The target is an S26 family signal peptidase from Mucilaginibacter, possibly a single domain of it.

Target sequence: MNKDIWLGLLHVKTINGNNDLGHAIGAVVNVAYRALDREDFLIVAKESFESFDFDVLGFEEIERGDLSVINADNAEKRNLLKRIAEGDEFAWGTFHTYSTE

Starting nanobody, numbered sequentially along the chain: QVKLEESGGGLVQAGGSLRLSCAASGRTSSIQVMGWFRQTPGKERELVAAIMLDFGATHYADSVKGRFTISRDNAKSTVYLQMNSLKPEDTAVYYCAAGNFLSSWDYWGPGTQVTVSS

Here is the predicted structure of the unmutated complex.
């Protein structure tokens, strides 16, 4: 069975402030993965970020991506689709971080 | 293509410290994670530590937590592994690796030997 490219917006928080920047406690980030189906995408994305001590609080904007450049709604999603189409299995975009200084 | 070159390996007494470096060159904008694996003869490579280059979040194998620290210097496209409180069991060839986490690790260095003597 062929895998499709899936996209989603993850909301993550660091557990115990685990990051080298020292001030970010969480983020939202677009993620793309060539997955078997929606559930495979959710499991892999969650496990990936948990391995870096993120708490994955939720997923939004979950969608199947088309390999066509025209399909992307915004520049970041288009770039992620291109990276996966060019051979990456997993990619993420910009972390939109926040902190409680 | 991304090329990885390790340095800093060598012979050290148990309880001692070493710092490994891995410089990345080429199309480094295509990688989001770098890390260190190690391998002893007759065993499979094992992940020791990894770091997300853009966010700085880290991952460590249980066997090295509290003793090893991974860090990066994005301006130099370089990651480091500070190895403290070394044990004879840490003796291995250490490989730098890079990729986009959870698929394959796409790029590998040639490896550097670390030997910890009693």
């Amino acid at each position: 069975m062929n895998k499709d490219i899936w996209l989603g917006l993850l909301h993550v928080k660091t557990i115990n402030g685990n990051n080298d920047l020292g001030h970010a406690i969480g983020a939202v980030v677009n993620v793309a993965y060539r997955a078997l189906d929606r559930e495979d995408f959710l499991i892999v994305a969650k496990e990936s970020f948990e391995s870096f001590d993120f708490d994955v609080l939720g997923f939004e904007e979950i969608e199947r991506g088309d390999l066509s450049v025209i399909n992307a709604d915004n520049a970041e999603k288009r770039n992620l689709l291109k990276r996966i189409a060019e051979g990456d299995e997993f990619a993420w975009g910009t972390f939109h971080t926040y902190s409680t200084e | 293509q991304v090329k990885l070159e390790e340095s800093g390996g060598g012979l050290v007494q148990a309880g001692g410290s070493l710092r490994l470096s891995c410089a990345a060159s080429g199309r480094t904008s295509s990688i989001q994670v770098m890390g260190w694996f190690r391998q002893t003869p007759g065993k499979e490579r094992e992940l020791v530590a990894a770091i997300m280059l853009d966010f700085g979040a880290t991952h460590y194998a249980d066997s090295v937590k509290g003793r090893f620290t991974i860090s990066r210097d994005n301006a130099k496209s370089t990651v480091y592994l500070q190895m403290n409180s070394l044990k004879p069991e840490d003796t291995a060839v250490y490989y730098c690796a890079a990729g986009n986490f959870l698929s394959s690790w796409d790029y590998w260095g040639p490896g550097t030997q670390v030997t910890v003597s009693s």

All structures and binding outcomes here are computed predictions, and none has been measured.

Round 1. What's the predicted binding verdict on T58R?

Result: Favorable, with stronger binding expected. In the binder's CDR2, T58 hydrogen-bonds to target N18 through both backbone and side chain. Arginine keeps the backbone bond and trades the other for a salt bridge with D20 in the same target loop, which may explain the gain. The T58R design becomes the parent sequence, the best so far and the basis for the next comparison.

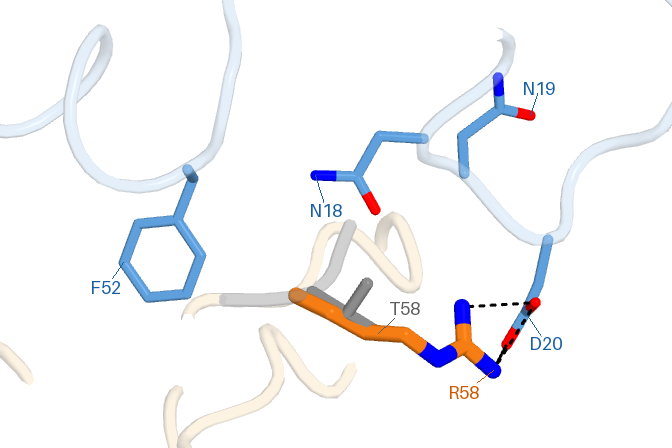
T58R near target N18, N19, D20 and F52, with the old side chain gray, the new one orange and target residues blue. Here and below, any dashes link polar atoms that lie close in one sampled model; only those that persist from model to model count as bonds in the text.

Round 2. Should R58H be considered a gain-of-binding variant?

Result: No, it is predicted to bind much more weakly. Histidine keeps the backbone bond and adds hydrogen bonding and packing with target N18, while binder F55 picks up target T97. The D20 salt bridge disappears, however, suggesting that a long, positive side chain suits this spot better than a short, polar one. R58 stays.

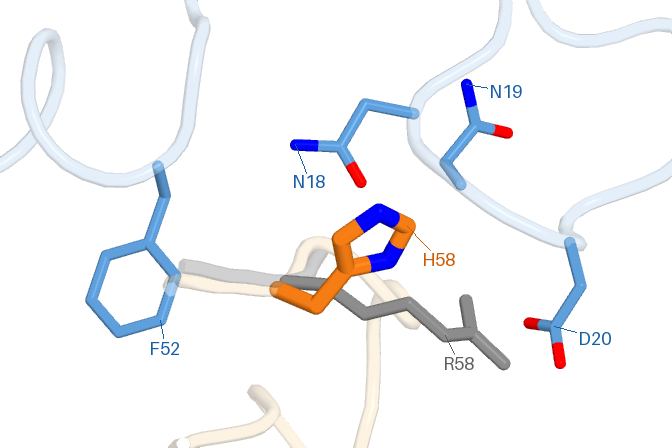
R58H near target N18, N19, D20 and F52.

Round 3. How would you characterise the binding outcome of A57G?

Result: Predicted binding is severely impaired. Binder A57, in CDR2, rests against target N18, F52 and F54. Glycine only grazes N19, F52 and F54, and binder D54 loses contact with target F95. Removing the methyl group probably leaves a gap and loosens the loop, so A57 is kept.

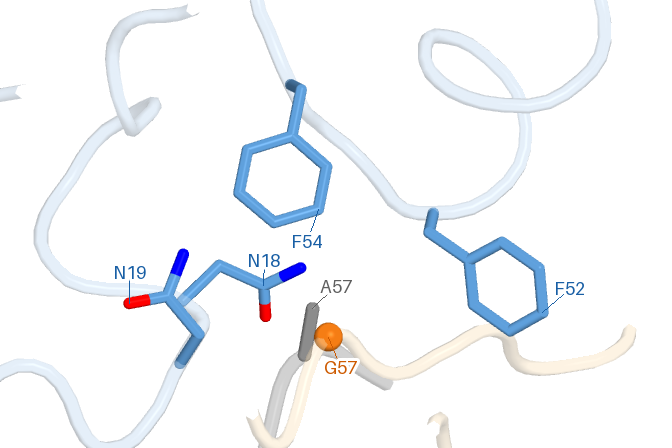
A57G near target N18, N19, F52 and F54.

Round 4. What binding outcome is expected for N100L relative to the parent sequence?

Result: Binding is likely much impaired. In the binder's CDR3, N100 hydrogen-bonds to target R83 and D88. The variant cannot be placed reliably on the target, so its contacts are unknown, but leucine's side chain cannot form such bonds and is probably a poor neighbour for these charges. N100 stays.

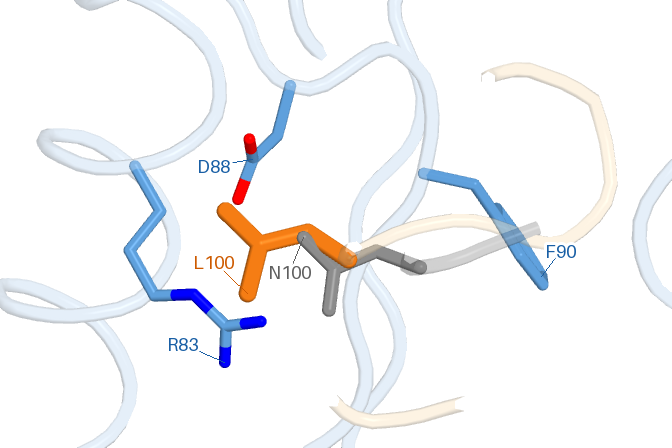
N100L laid onto the parent's pose, near target R83, D88 and F90.

Round 5. Is binding predicted to be lost with D54N?

Result: Yes, modelled binding declines sharply. Binder D54, in CDR2, hydrogen-bonds to target W92 and lies against F95. Asparagine is nearly the same size, yet the variant's position on the target is uncertain. The charged carboxylate may be the better hydrogen-bond acceptor here, or may help shape the loop. D54 is retained.

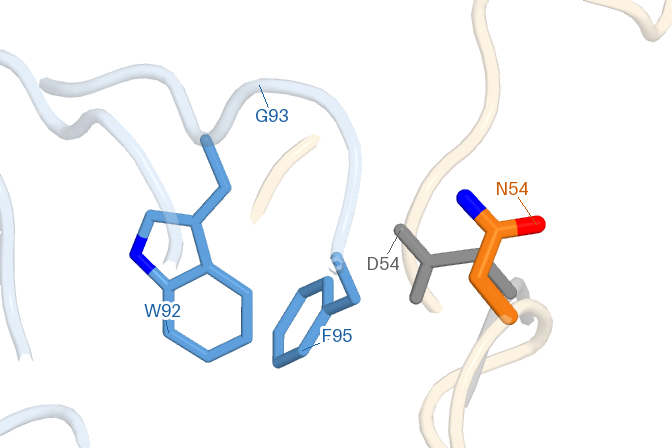
D54N near target W92, G93 and F95.

Round 6. Does Q32N reduce how well the binder holds onto the target?

Result: Yes, the predicted hold is greatly reduced. From the binder's CDR1, Q32 hydrogen-bonds to target R83 and the backbone of W92, and also packs against W92. No dependable binding arrangement emerges for asparagine. It carries the same amide on a chain one carbon shorter, which may not reach these partners. Q32 stays.

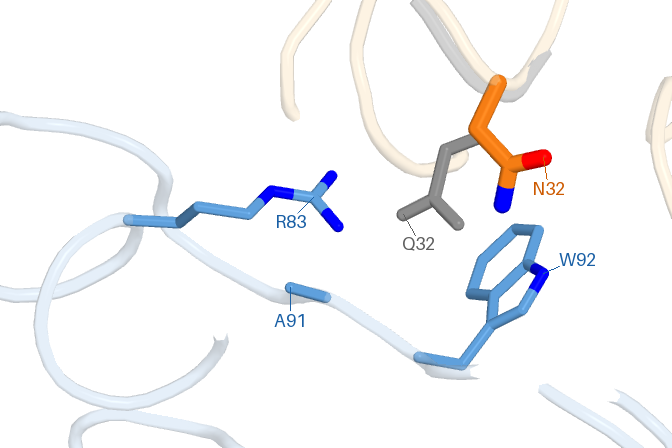
Q32N laid onto the parent's pose, near target R83, A91 and W92.

Round 7. What's the predicted binding verdict on A57W?

Result: Strongly unfavorable, with far weaker binding expected. Binder A57 already touches target N18, F52 and F54, so a bulky indole probably has no room. That remains an inference, because the variant has no trustworthy modelled placement. The parent sequence is unchanged.

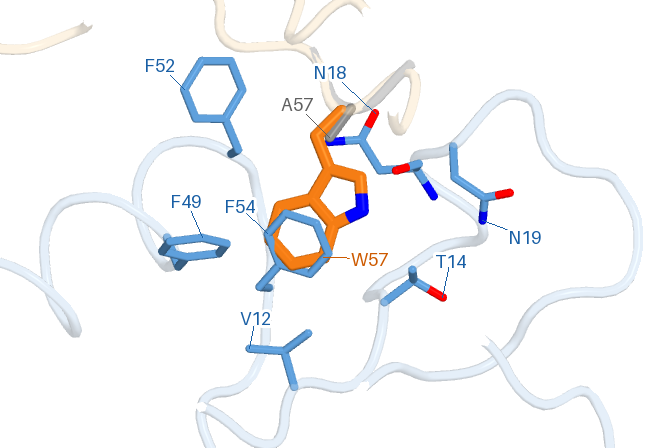
A57W laid onto the parent's pose, near target N18, N19, F49, F52 and F54.

Round 8. Should F101A be considered a gain-of-binding variant?

Result: No, the predicted effect is roughly neutral. Binder F101, in CDR3, lies against target S48 and F90, while alanine touches only F90. The aromatic ring therefore seems to contribute little. With nothing gained, the parent sequence keeps F101.

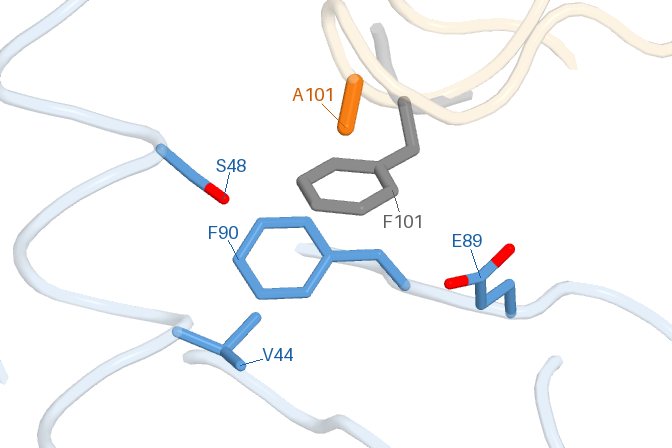
F101A near target V44, S48, E89 and F90.

Round 9. How would you characterise the binding outcome of L102R?

Result: Predicted binding is heavily impaired. Binder L102, in CDR3, packs against target F52. Arginine instead hydrogen-bonds to target S48 and touches S48 and F90, while binder F55 gains contact with target T97. These additions apparently cannot make up for losing a hydrophobic partner for F52. L102 stays.

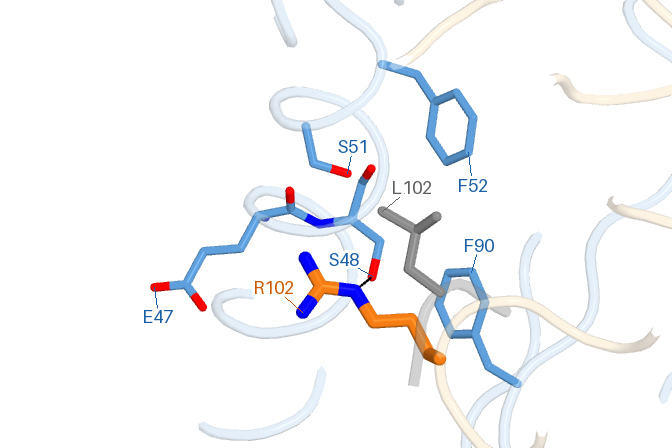
L102R near target E47, S48, S51, F52 and F90.

Round 10. What binding outcome is expected for F55S relative to the parent sequence?

Result: Binding is likely far weaker. Binder F55, in CDR2, contacts target T14, N19, L21, F54 and F95, and forms a backbone-to-backbone hydrogen bond with D20. The serine variant does not settle convincingly on the target. Small and polar, serine probably covers the hydrophobic surface around L21 and F95 poorly. It is not adopted.

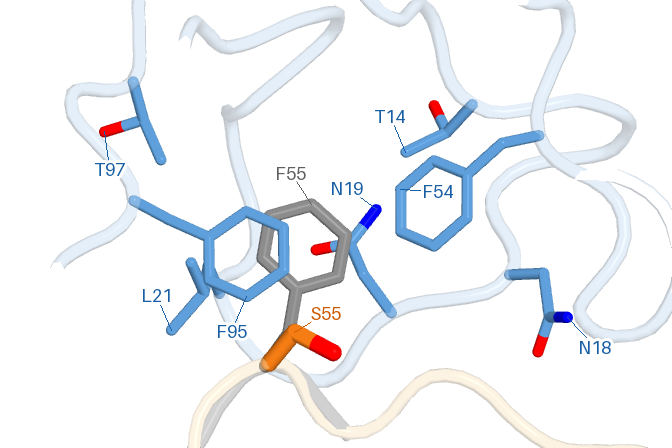
F55S laid onto the parent's pose, near target T14, N19, L21, F54 and F95.

Round 11. Is binding predicted to be lost with M52E?

Result: Yes, computed binding falls steeply. Binder M52, in CDR2, nestles among the target aromatics F49, F52, F54, W92 and F95. The variant's placement is unreliable, but glutamate in the same spot would bury a charge among nonpolar rings, a plausible reason for the loss. M52 stays.

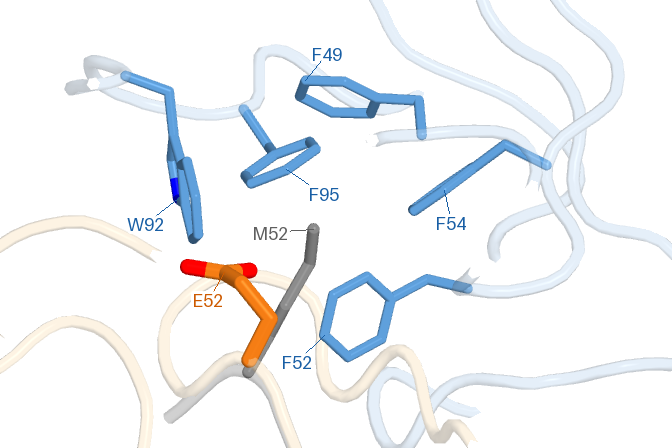
M52E laid onto the parent's pose, near target F49, F52, F54, W92 and F95.

Round 12. Does F55V reduce how well the binder holds onto the target?

Result: No, the predicted hold becomes firmer. Valine keeps the backbone bond to target D20 and the packing against L21 and F95. It gives up target T14, N19 and F54, and binder D54 no longer touches target F95. These losses do not explain the gain. Alongside F55S, the result suggests that the site needs hydrophobic character and may accommodate a compact side chain more easily. F55V joins T58R in the parent sequence.

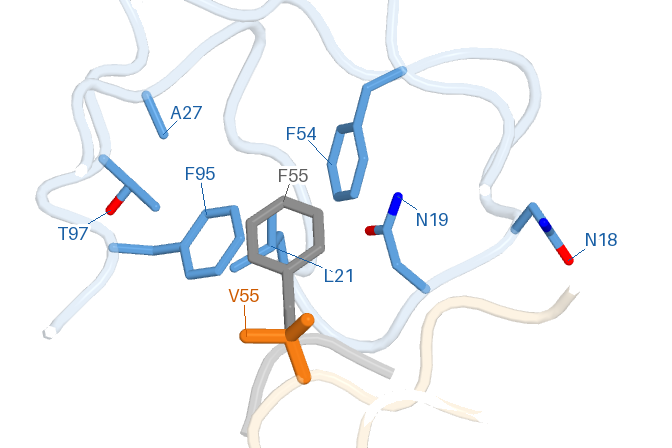
F55V near target N19, L21, F54, F95 and T97.

Round 13. What's the predicted binding verdict on Q32M?

Result: Very unfavorable, with much weaker binding expected. Binder Q32 packs against target R83 and W92 while hydrogen-bonding to R83 and the W92 backbone. Methionine has similar length but no amide, and where the variant sits is unclear. Together with Q32N, this suggests that both reach and hydrogen bonding matter. Q32 is kept.

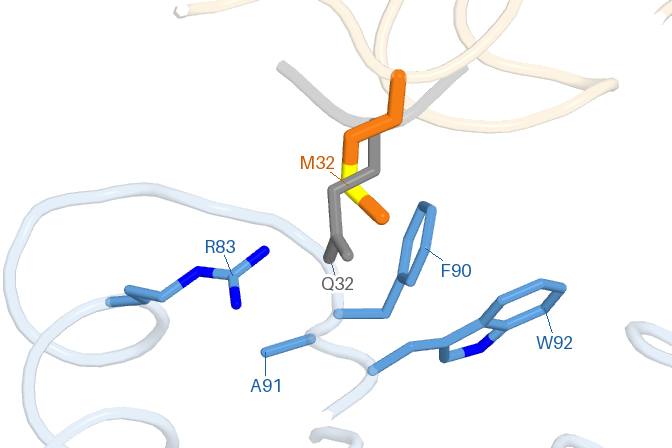
Q32M near target R83, F90, A91 and W92.

Round 14. Should F101R be considered a gain-of-binding variant?

Result: Yes, it is predicted to gain binding. In the current parent sequence, binder F101 touches target V44 and F90. Arginine preserves those contacts and adds a salt bridge with target E89, while binder L102 gains contact with target S51. The new contacts may help, but this comparison does not show which, if any, is responsible. F101R is carried forward.

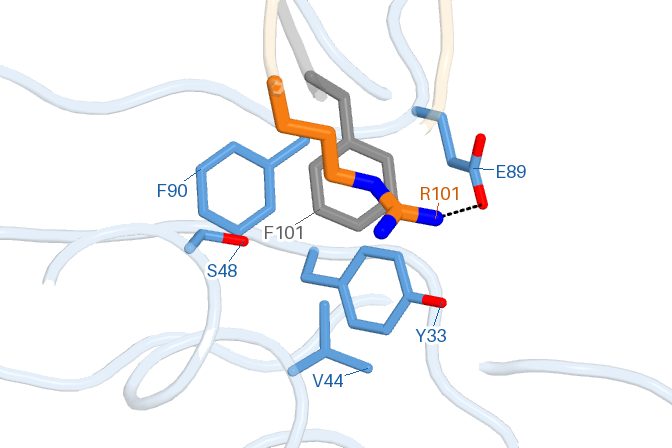
F101R near target Y33, V44, S48, E89 and F90.

Round 15. How would you characterise the binding outcome of A57L?

Result: Predicted binding is badly impaired. Binder A57 fits against target F52 and F54, and the leucine variant yields no credible docking arrangement. With glycine and tryptophan also faring poorly, the space seems to fit a methyl group and little more. A57 stays.

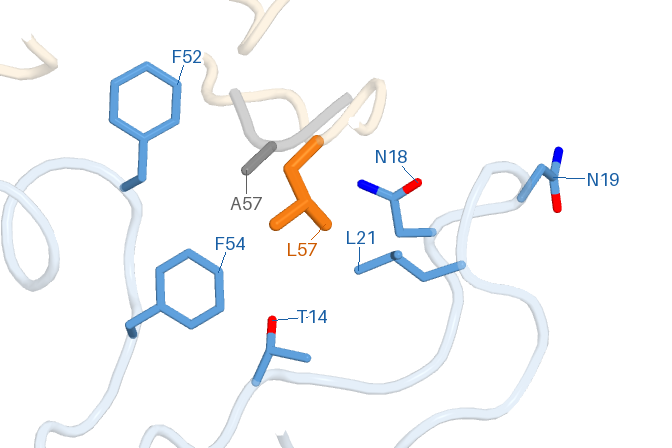
A57L near target T14, N18, N19, L21, F52 and F54.

Round 16. What binding outcome is expected for R101L relative to the parent sequence?

Result: Binding is likely comparable. Leucine still touches target F90 but loses V44 and the E89 salt bridge, and binder L102 loses target S51. Those contacts therefore seem dispensable, and the salt bridge alone is a doubtful explanation for arginine's advantage over phenylalanine. R101 is retained.

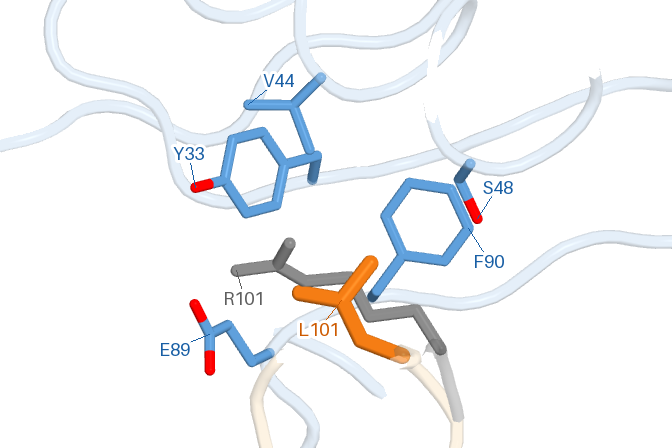
R101L near target Y33, V44, S48, E89 and F90.

The best design overall carries F55V+T58R+F101R. It is predicted to bind far better than the starting nanobody, and its interface is modelled with confidence.

Final sequence: QVKLEESGGGLVQAGGSLRLSCAASGRTSSIQVMGWFRQTPGKERELVAAIMLDVGARHYADSVKGRFTISRDNAKSTVYLQMNSLKPEDTAVYYCAAGNRLSSWDYWGPGTQVTVSS

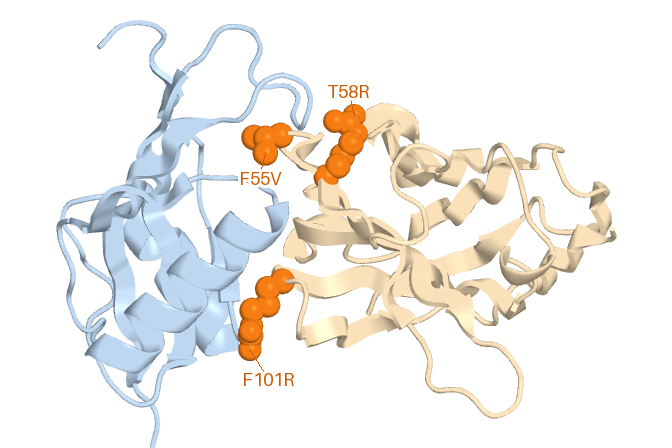
The final complex, with the target pale blue, the binder pale orange and the side chains that differ from the start as orange spheres.

The predictions favor a binder that covers the target's aromatic patch of F49, F52, F54, W92 and F95 with well-fitted hydrophobic side chains. Binder M52 sits at its centre, A57 supplies just a methyl group, L102 covers target F52, and a compact V55 meets target L21 and F95. Binder V33, A50 and H59 also touch target F52, though they go untested.

Around that patch, the predictions favor specific polar groups on the binder: glutamine at 32 for target R83 and W92, aspartate at 54 for target W92, and asparagine at 100, which bonds to the target F90 backbone in the final model. Arginine is preferred at 58, beside target N18 and D20. In the final model, though, R58 bonds only to N18 and the binder's framework residue R72 pairs with D20, so the reason for that preference is uncertain. Position 101 is more forgiving, with arginine and leucine faring about equally beside target F90.

On the binder, the predictions argue against glutamate at 52, arginine at 102, serine at 55, histidine at 58, leucine at 100, and shrinking or enlarging A57. Even substitutions that look conservative at Q32 and D54 are predicted to cost a great deal of binding.